A surface built mostly from helices poses a chemical problem for a binder: leucines and aromatic rings favor burial, while the charged side chains between them need water or a polar partner. Here that surface belongs to a DNA-directed DNA polymerase from a Chloroflexota bacterium, and the binder is a nanobody. All structures and changes in binding are computed, not measured in the lab.

Target sequence: MAGRQDEVFRLTDHLLPRPDAEAWRVLSGLLEREQPTTIAYRLARHLSLVLDVKARQERGETLSEVQSQLREHAFVVQKAYDAAANVSADRLERGLRTLLAYEWEVKSGQIEAAPGLEAALAKL

Starting nanobody: QVQLVESGGGLVQPRGSLRLSCAASGFTFDLYEVSWYRQAPGKEREMVSTISPLSGVTNYSDSVKGRFTISRDNAKNTVYLHMNSLKPEDTAVYYCNAKLFIDSPWGQGTQVTVSS

In silico complex, binder last:
């Protein structure tokens, strides 16, 4: 998997349950190497996986059961499984809604990509 | 947890109309990109139409443009495919798929048969 995916996991860990100073340091580093919309996409994709894994945890599935059923790399599933225990489904859905709205606003020219991403993540 | 149920298929004469439904339980559709696919016997599954999350931007394959309309009712967690001017070539099993960056499982689909 890509090395930048590890930084997305770290960003997620420091954005949830609420943003801290490390989240902004990780984001700053990502912005030096990635387009803001790529960062948003990878974060949203990871949050979507966390939400799916959370539903599976709530049905009683173990980590190894989830890993066997999903096509994602086992380490990625492990990160999502660990994150799912520490965040509510409602918070994940709000975050996903914020990121999807961000993507549309950038695509439609309503906001600037980099400062818009910072504002969106501050709302998580 | 995400379950999608397709319905509304049937036998219809050429130039007829049909409305397919894609209903979800246990989640809110407004976050999902919803797509209709179809698979005729001996052919690969092909995209028919999509509707984007939130903004509701629609897209159609060339073979159905002007004849099919996709719409979304978030209060009912349902997406519809309104099919008009049906042709024998539209005969297929129709599937819906909901994507929130990762795909849902495929359902059993709903059969549409356009007889001559």
């Amino acid at each position: 998997m890509a090395g930048r995916q590890d930084e997305v996991f770290r960003l997620t860990d420091h954005l949830l349950p609420r943003p801290d100073a490390e989240a902004w340091r990780v984001l700053s580093g990502l912005l030096e190497r990635e387009q803001p919309t790529t960062i948003a996409y990878r974060l949203a994709r990871h949050l979507s996986l966390v939400l799916d894994v959370k539903a599976r945890q709530e049905r009683g599935e173990t980590l190894s059961e989830v890993q066997s059923q999903l096509r994602e790399h086992a380490f990625v599933v492990q990160k999502a499984y660990d994150a799912a225990a520490n965040v509510s489904a409602d918070r994940l859905e709000r975050g996903l809604r914020t990121l999807l709205a961000y993507e549309w606003e950038v695509k439609s020219g309503q906001i600037e990509a980099a400062p818009g991403l910072e504002a969106a993540l501050a709302k998580l | 947890q995400v379950q999608l149920v397709e319905s509304g298929g049937g036998l219809v004469q050429p130039r007829g109309s049909l409305r397919l439904s894609c209903a979800a339980s246990g989640f809110t559709f407004d976050l999902y990109e919803v797509s209709w696919y179809r698979q005729a016997p001996g052919k690969e599954r092909e995209m028919v139409s999509t509707i984007s999350p939130l903004s509701g931007v629609t897209n159609y394959s060339d073979s159905v443009k002007g004849r099919f309309t996709i719409s979304r009712d978030n209060a009912k967690n349902t997406v519809y495919l309104h099919m008009n001017s049906l042709k024998p070539e539209d005969t297929a099993v129709y599937y819906c798929n909901a994507k929130l960056f990762i795909d849902s499982p495929w359902g059993q689909g709903t059969q549409v048969t356009v007889s001559s």

Numbering is sequential along each chain, with no antibody scheme. Substitutions are always in the binder, and each design is compared with the reference, the best so far, beginning with the starting nanobody.

## Design 1

Binder L54 touches target L100 and A101, binder L100 hydrogen-bonds through backbone to target S48, and binder I102 meets target L49. What would you expect from L54Q, L100N and I102H?

Prediction: Weaker binding, likely. The model cannot place this binder reliably, perhaps because polar groups replace greasy ones.

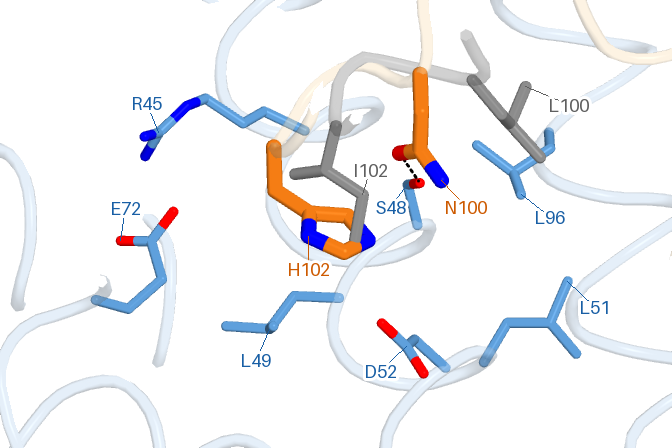
I102H and L100N near target S48, L49 and D52, with old side chains gray, new ones orange and target residues blue. In every panel, a dashed line is a polar contact in that particular model; a bond that most other predictions lack is treated as absent in the text.

## Design 2

Binder V57 rests against target W104, and binder L100 against target S48. Are V57P and L100K together positive, negative or null for affinity?

Prediction: Strongly negative. No dependable arrangement emerges to explain why.

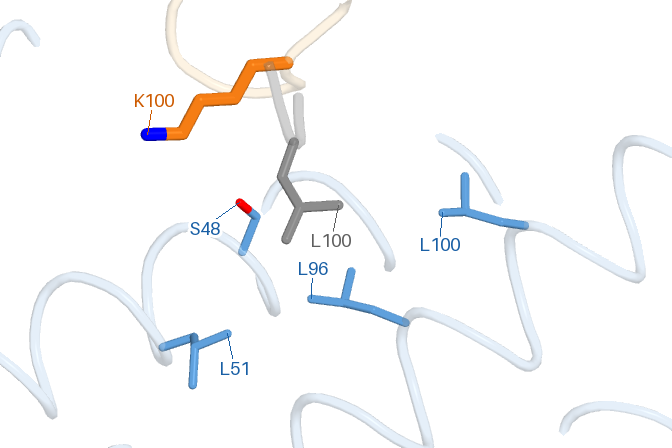
L100K near target S48, L51 and L96.

## Design 3

Binder P53 and L54 touch target L100, while binder F101 nestles among target Y41, A44, R45, S48, L96 and L100. Would P53R, L54G and F101Y bind better or worse?

Prediction: Worse than the reference, with uncertain placement. Glycine gives up nonpolar surface, and tyrosine's hydroxyl may be awkward to bury.

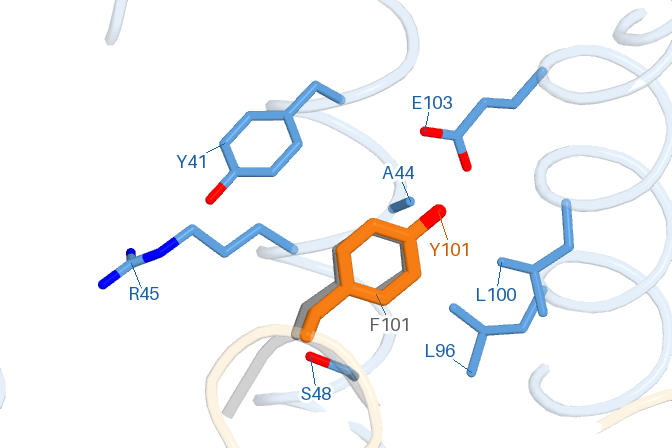
F101Y among target Y41, A44, R45 and S48.

## Design 4

L54Y, F101W and I102W enlarge side chains that touch target A101, Y41 and L49, respectively. How does binding shift, if at all?

Prediction: Sharply downward. The binder finds no clear seat, possibly because the larger rings crowd the helices.

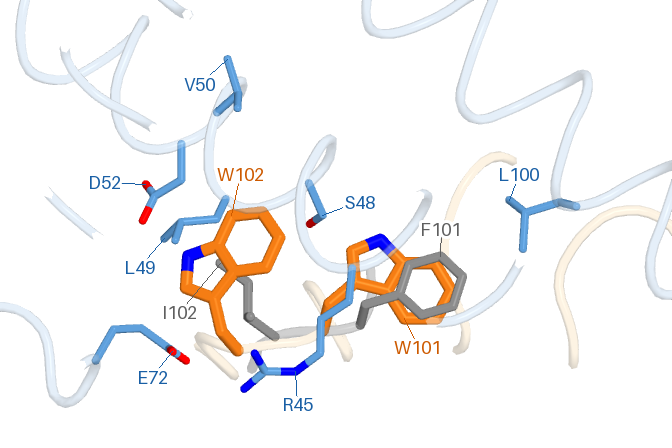
F101W and I102W overlaid on the reference pose, near target R45, S48 and L49.

## Design 5

Binder D30 forms a salt bridge with target R97, binder S55 touches target W104, and binder V34 has no lasting contact. What should D30E, V34N and S55G do?

Prediction: Expect much weaker binding. Glutamate keeps the charge, but with the complex unresolved, no single substitution can be blamed.

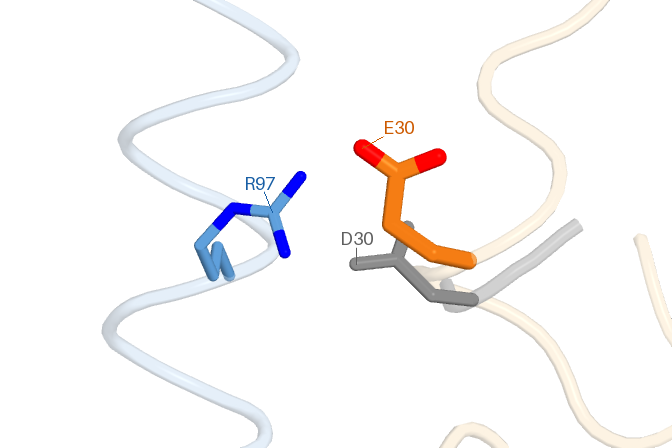
D30E overlaid on the reference pose, beside target R97.

## Design 6

Binder F29, in the CDR1 loop, makes no consistent target contact. How would you rate F29L for affinity?

Prediction: Strongly negative, and the docking becomes uncertain. Contacts offer no explanation, though the ring may help shape the loop.

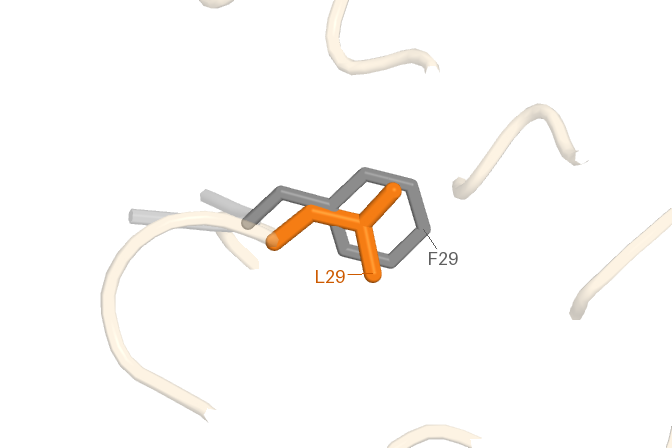
F29L overlaid on the reference pose, with no target residue close enough to draw.

## Design 7

Binder L31 lies against target E93, R97 and L100, and binder L54 against target L100 and A101. Would L31Y with L54T bind better or worse?

Prediction: Far worse, without a reliable placement. A larger ring and a shorter polar group may cover target L100 less well than the leucines.

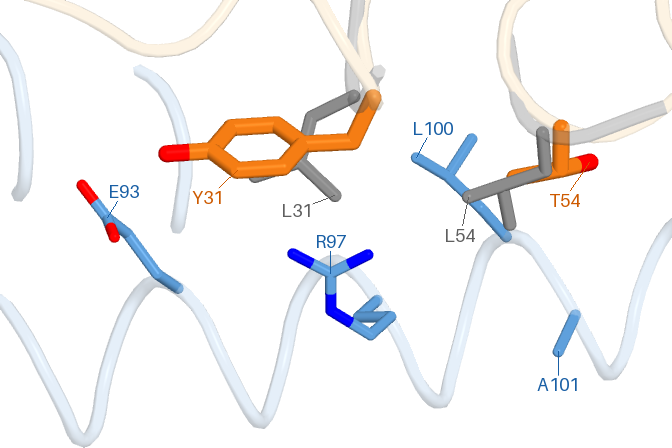
L31Y and L54T overlaid on the reference pose, near target E93, R97, L100 and A101.

## Design 8

Binder L31 touches target L100, binder F101 sits by target Y41, and binder I102 meets target L49. Which way does binding move with L31G, F101Q and I102L?

Prediction: Steeply downward. No clear complex emerges, plausibly because so much hydrophobic surface is gone.

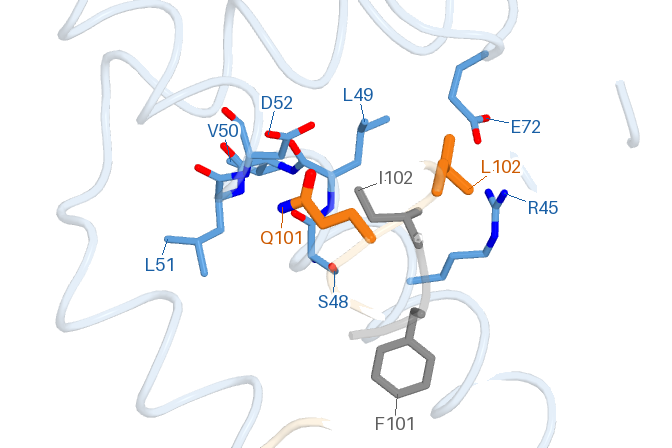
F101Q and I102L overlaid on the reference pose, near target R45, S48 and L49.

## Design 9

Binder S55 contacts target W104, and binder L100 contacts target S48. What would you expect from S55A and L100D?

Prediction: Much weaker binding, probably. The geometry is uncertain, but the new aspartate might be repelled by target D52.

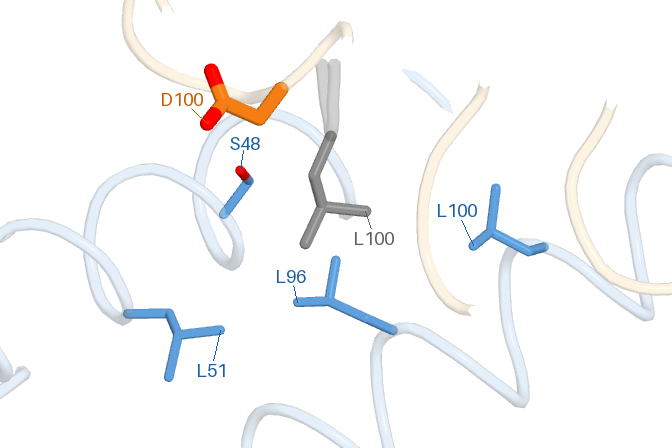
L100D overlaid on the reference pose, near target S48, L51 and L96.

## Design 10

Binder F29 has no regular contact, binder V57 touches target W104, and binder L100 touches target S48. Are F29L, V57P and L100K together positive, negative or null?

Prediction: Positive, most likely, and all three carry into the new reference.

The binder shifts. Its K100 forms a salt bridge with target D52, its P57 lies against target W104, and its Y32 gains a hydrogen bond to target S48. Binder F101 loses contact with target L100, and binder L29 stays out of the interface.

These same substitutions fare badly when split between designs 2 and 6. The charge pairing probably helps, but seemingly only in combination, perhaps because the loops must adjust together.

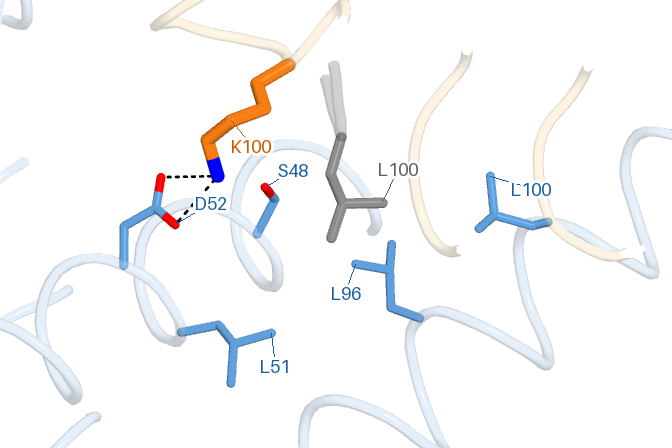
L100K near target S48, L51 and D52.

## Design 11

Binder Y32 hydrogen-bonds to target S48, while binder D103 grazes target R56 and L70. Would Y32R with D103S bind better or worse?

Prediction: Far worse than the reference. The placement is unclear, and losing the tyrosine's hydrogen bond may contribute.

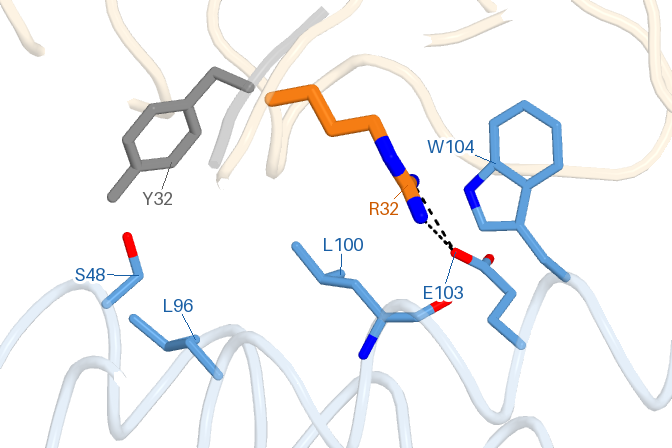
Y32R near target S48, L100 and E103.

## Design 12

Y32R and D103S again replace the residues by target S48 and R56, now with P57V, where the proline touches target W104. How does binding shift?

Prediction: Far downward. In a different pose, binder R32 pairs with target E103 and hydrogen-bonds to target L100's backbone. Binder V57 loses steady contact, and binder S103 only brushes target W104. The new salt bridge apparently cannot make up for the rearrangement.

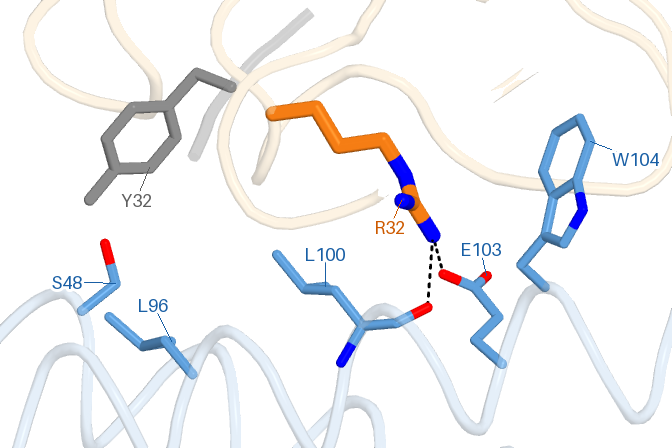
Y32R near target L100, E103 and W104.

## Design 13

Binder P53 only skims target L100 in the reference. What would you expect from P53I?

Prediction: Much weaker binding, likely. Binder I53 meets target A44 in a different pose, suggesting that its branched side chain suits the original arrangement poorly.

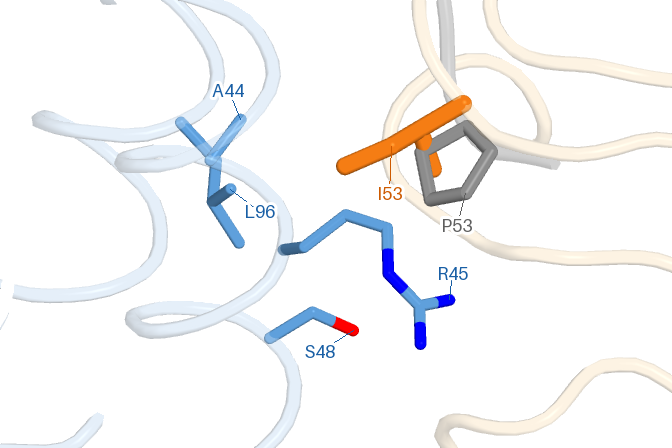
P53I near target A44, R45 and S48, with the old binder overlaid on the new pose.

## Design 14

Binder S104, in CDR3, has no persistent target contact. Is S104N positive, negative or null for affinity?

Prediction: Positive, most likely, so S104N joins the reference. The asparagine makes no lasting contact either, leaving the gain unexplained.

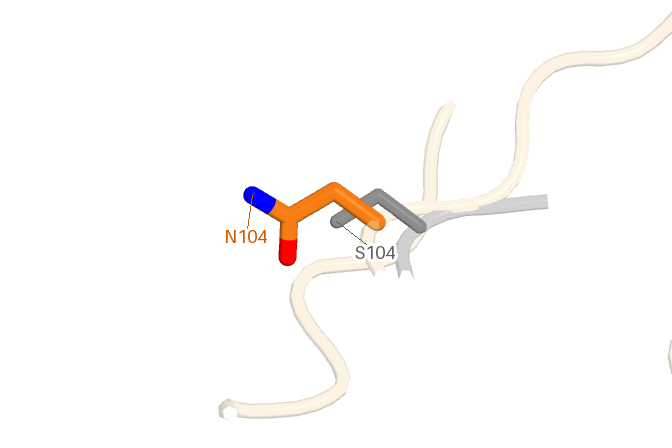
S104N, with no target residue close enough to draw.

## Design 15

Binder P53 now rests on target L100, while binder V34 stays out of the interface. Would V34T with P53N bind better or worse?

Prediction: Better than the reference, and both are kept. Binder N53 hydrogen-bonds to target W104, binder S52 and L54 gain contact with that ring, and binder I102 reaches target E72. Asparagine may complement the tryptophan's polar edge, although binder T34, still without steady contact, could share the credit.

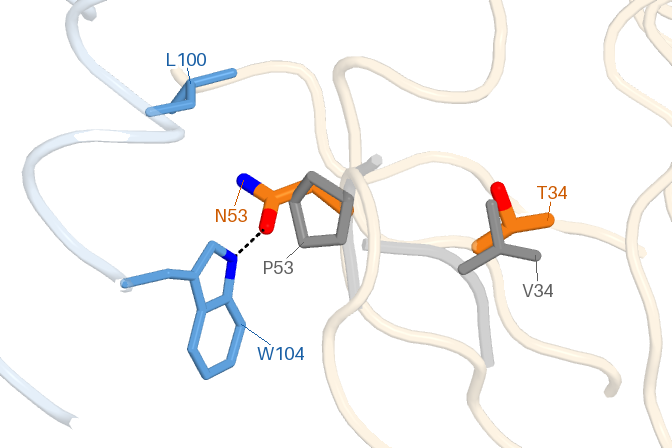
P53N and V34T, with target L100 and W104.

## Design 16

Binder N53 hydrogen-bonds to target W104, binder G56 brushes it, and binder F101 contacts target Y41, A44, R45 and S48. How does binding shift with N53D, G56N and F101L?

Prediction: Sharply downward, with no trustworthy pose. Adding a charge, restricting the backbone or removing the ring could each be responsible.

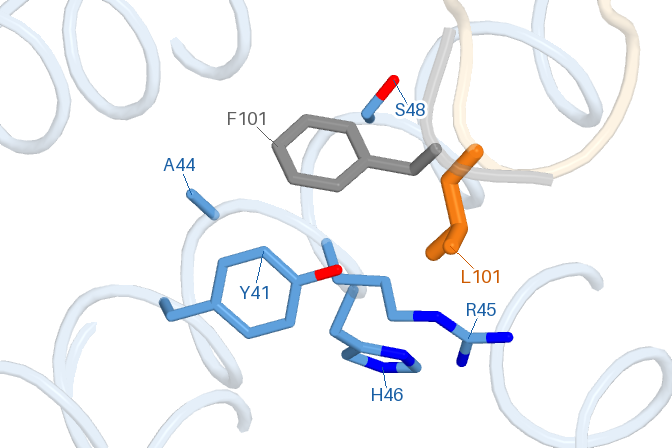
F101L overlaid on the reference pose, near target Y41, A44, R45 and S48.

## What the target wants

The best overall is design 15, carrying F29L, V34T, P53N, V57P, L100K and S104N. It has a confidently modelled interface and is predicted to bind far better than the start.

Final nanobody: QVQLVESGGGLVQPRGSLRLSCAASGFTLDLYETSWYRQAPGKEREMVSTISNLSGPTNYSDSVKGRFTISRDNAKNTVYLHMNSLKPEDTAVYYCNAKKFIDNPWGQGTQVTVSS

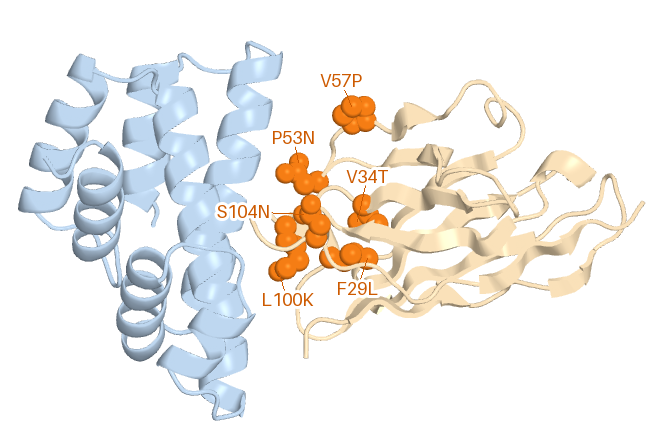
The final complex, with the target pale blue, the binder pale orange and side chains differing from the start as orange spheres.

The predictions favor hydrophobic contacts along the helices: binder L31 and L54 over target L100, binder F101 against target Y41, A44 and R45, and binder I102 on target L49. Every design altering these binder residues is predicted to bind less well, though always with several substitutions at once.

Around them, the predictions favor matched polar partners. Acidic binder D30 faces target R97, basic binder K100 faces target D52, and binder T28 and Y32 hydrogen-bond to target E93 and S48. Target W104 takes a neutral hydrogen bond from binder N53, with binder S52, L54 and P57 against its ring.

They argue against isoleucine at binder position 53 and, more tentatively, against arginine at 32, aspartate at 100, and bulkier or more polar replacements for the hydrophobic contacts. They also favor keeping binder L29, P57 and K100 as a set, since the predicted benefit appears only when the three come together.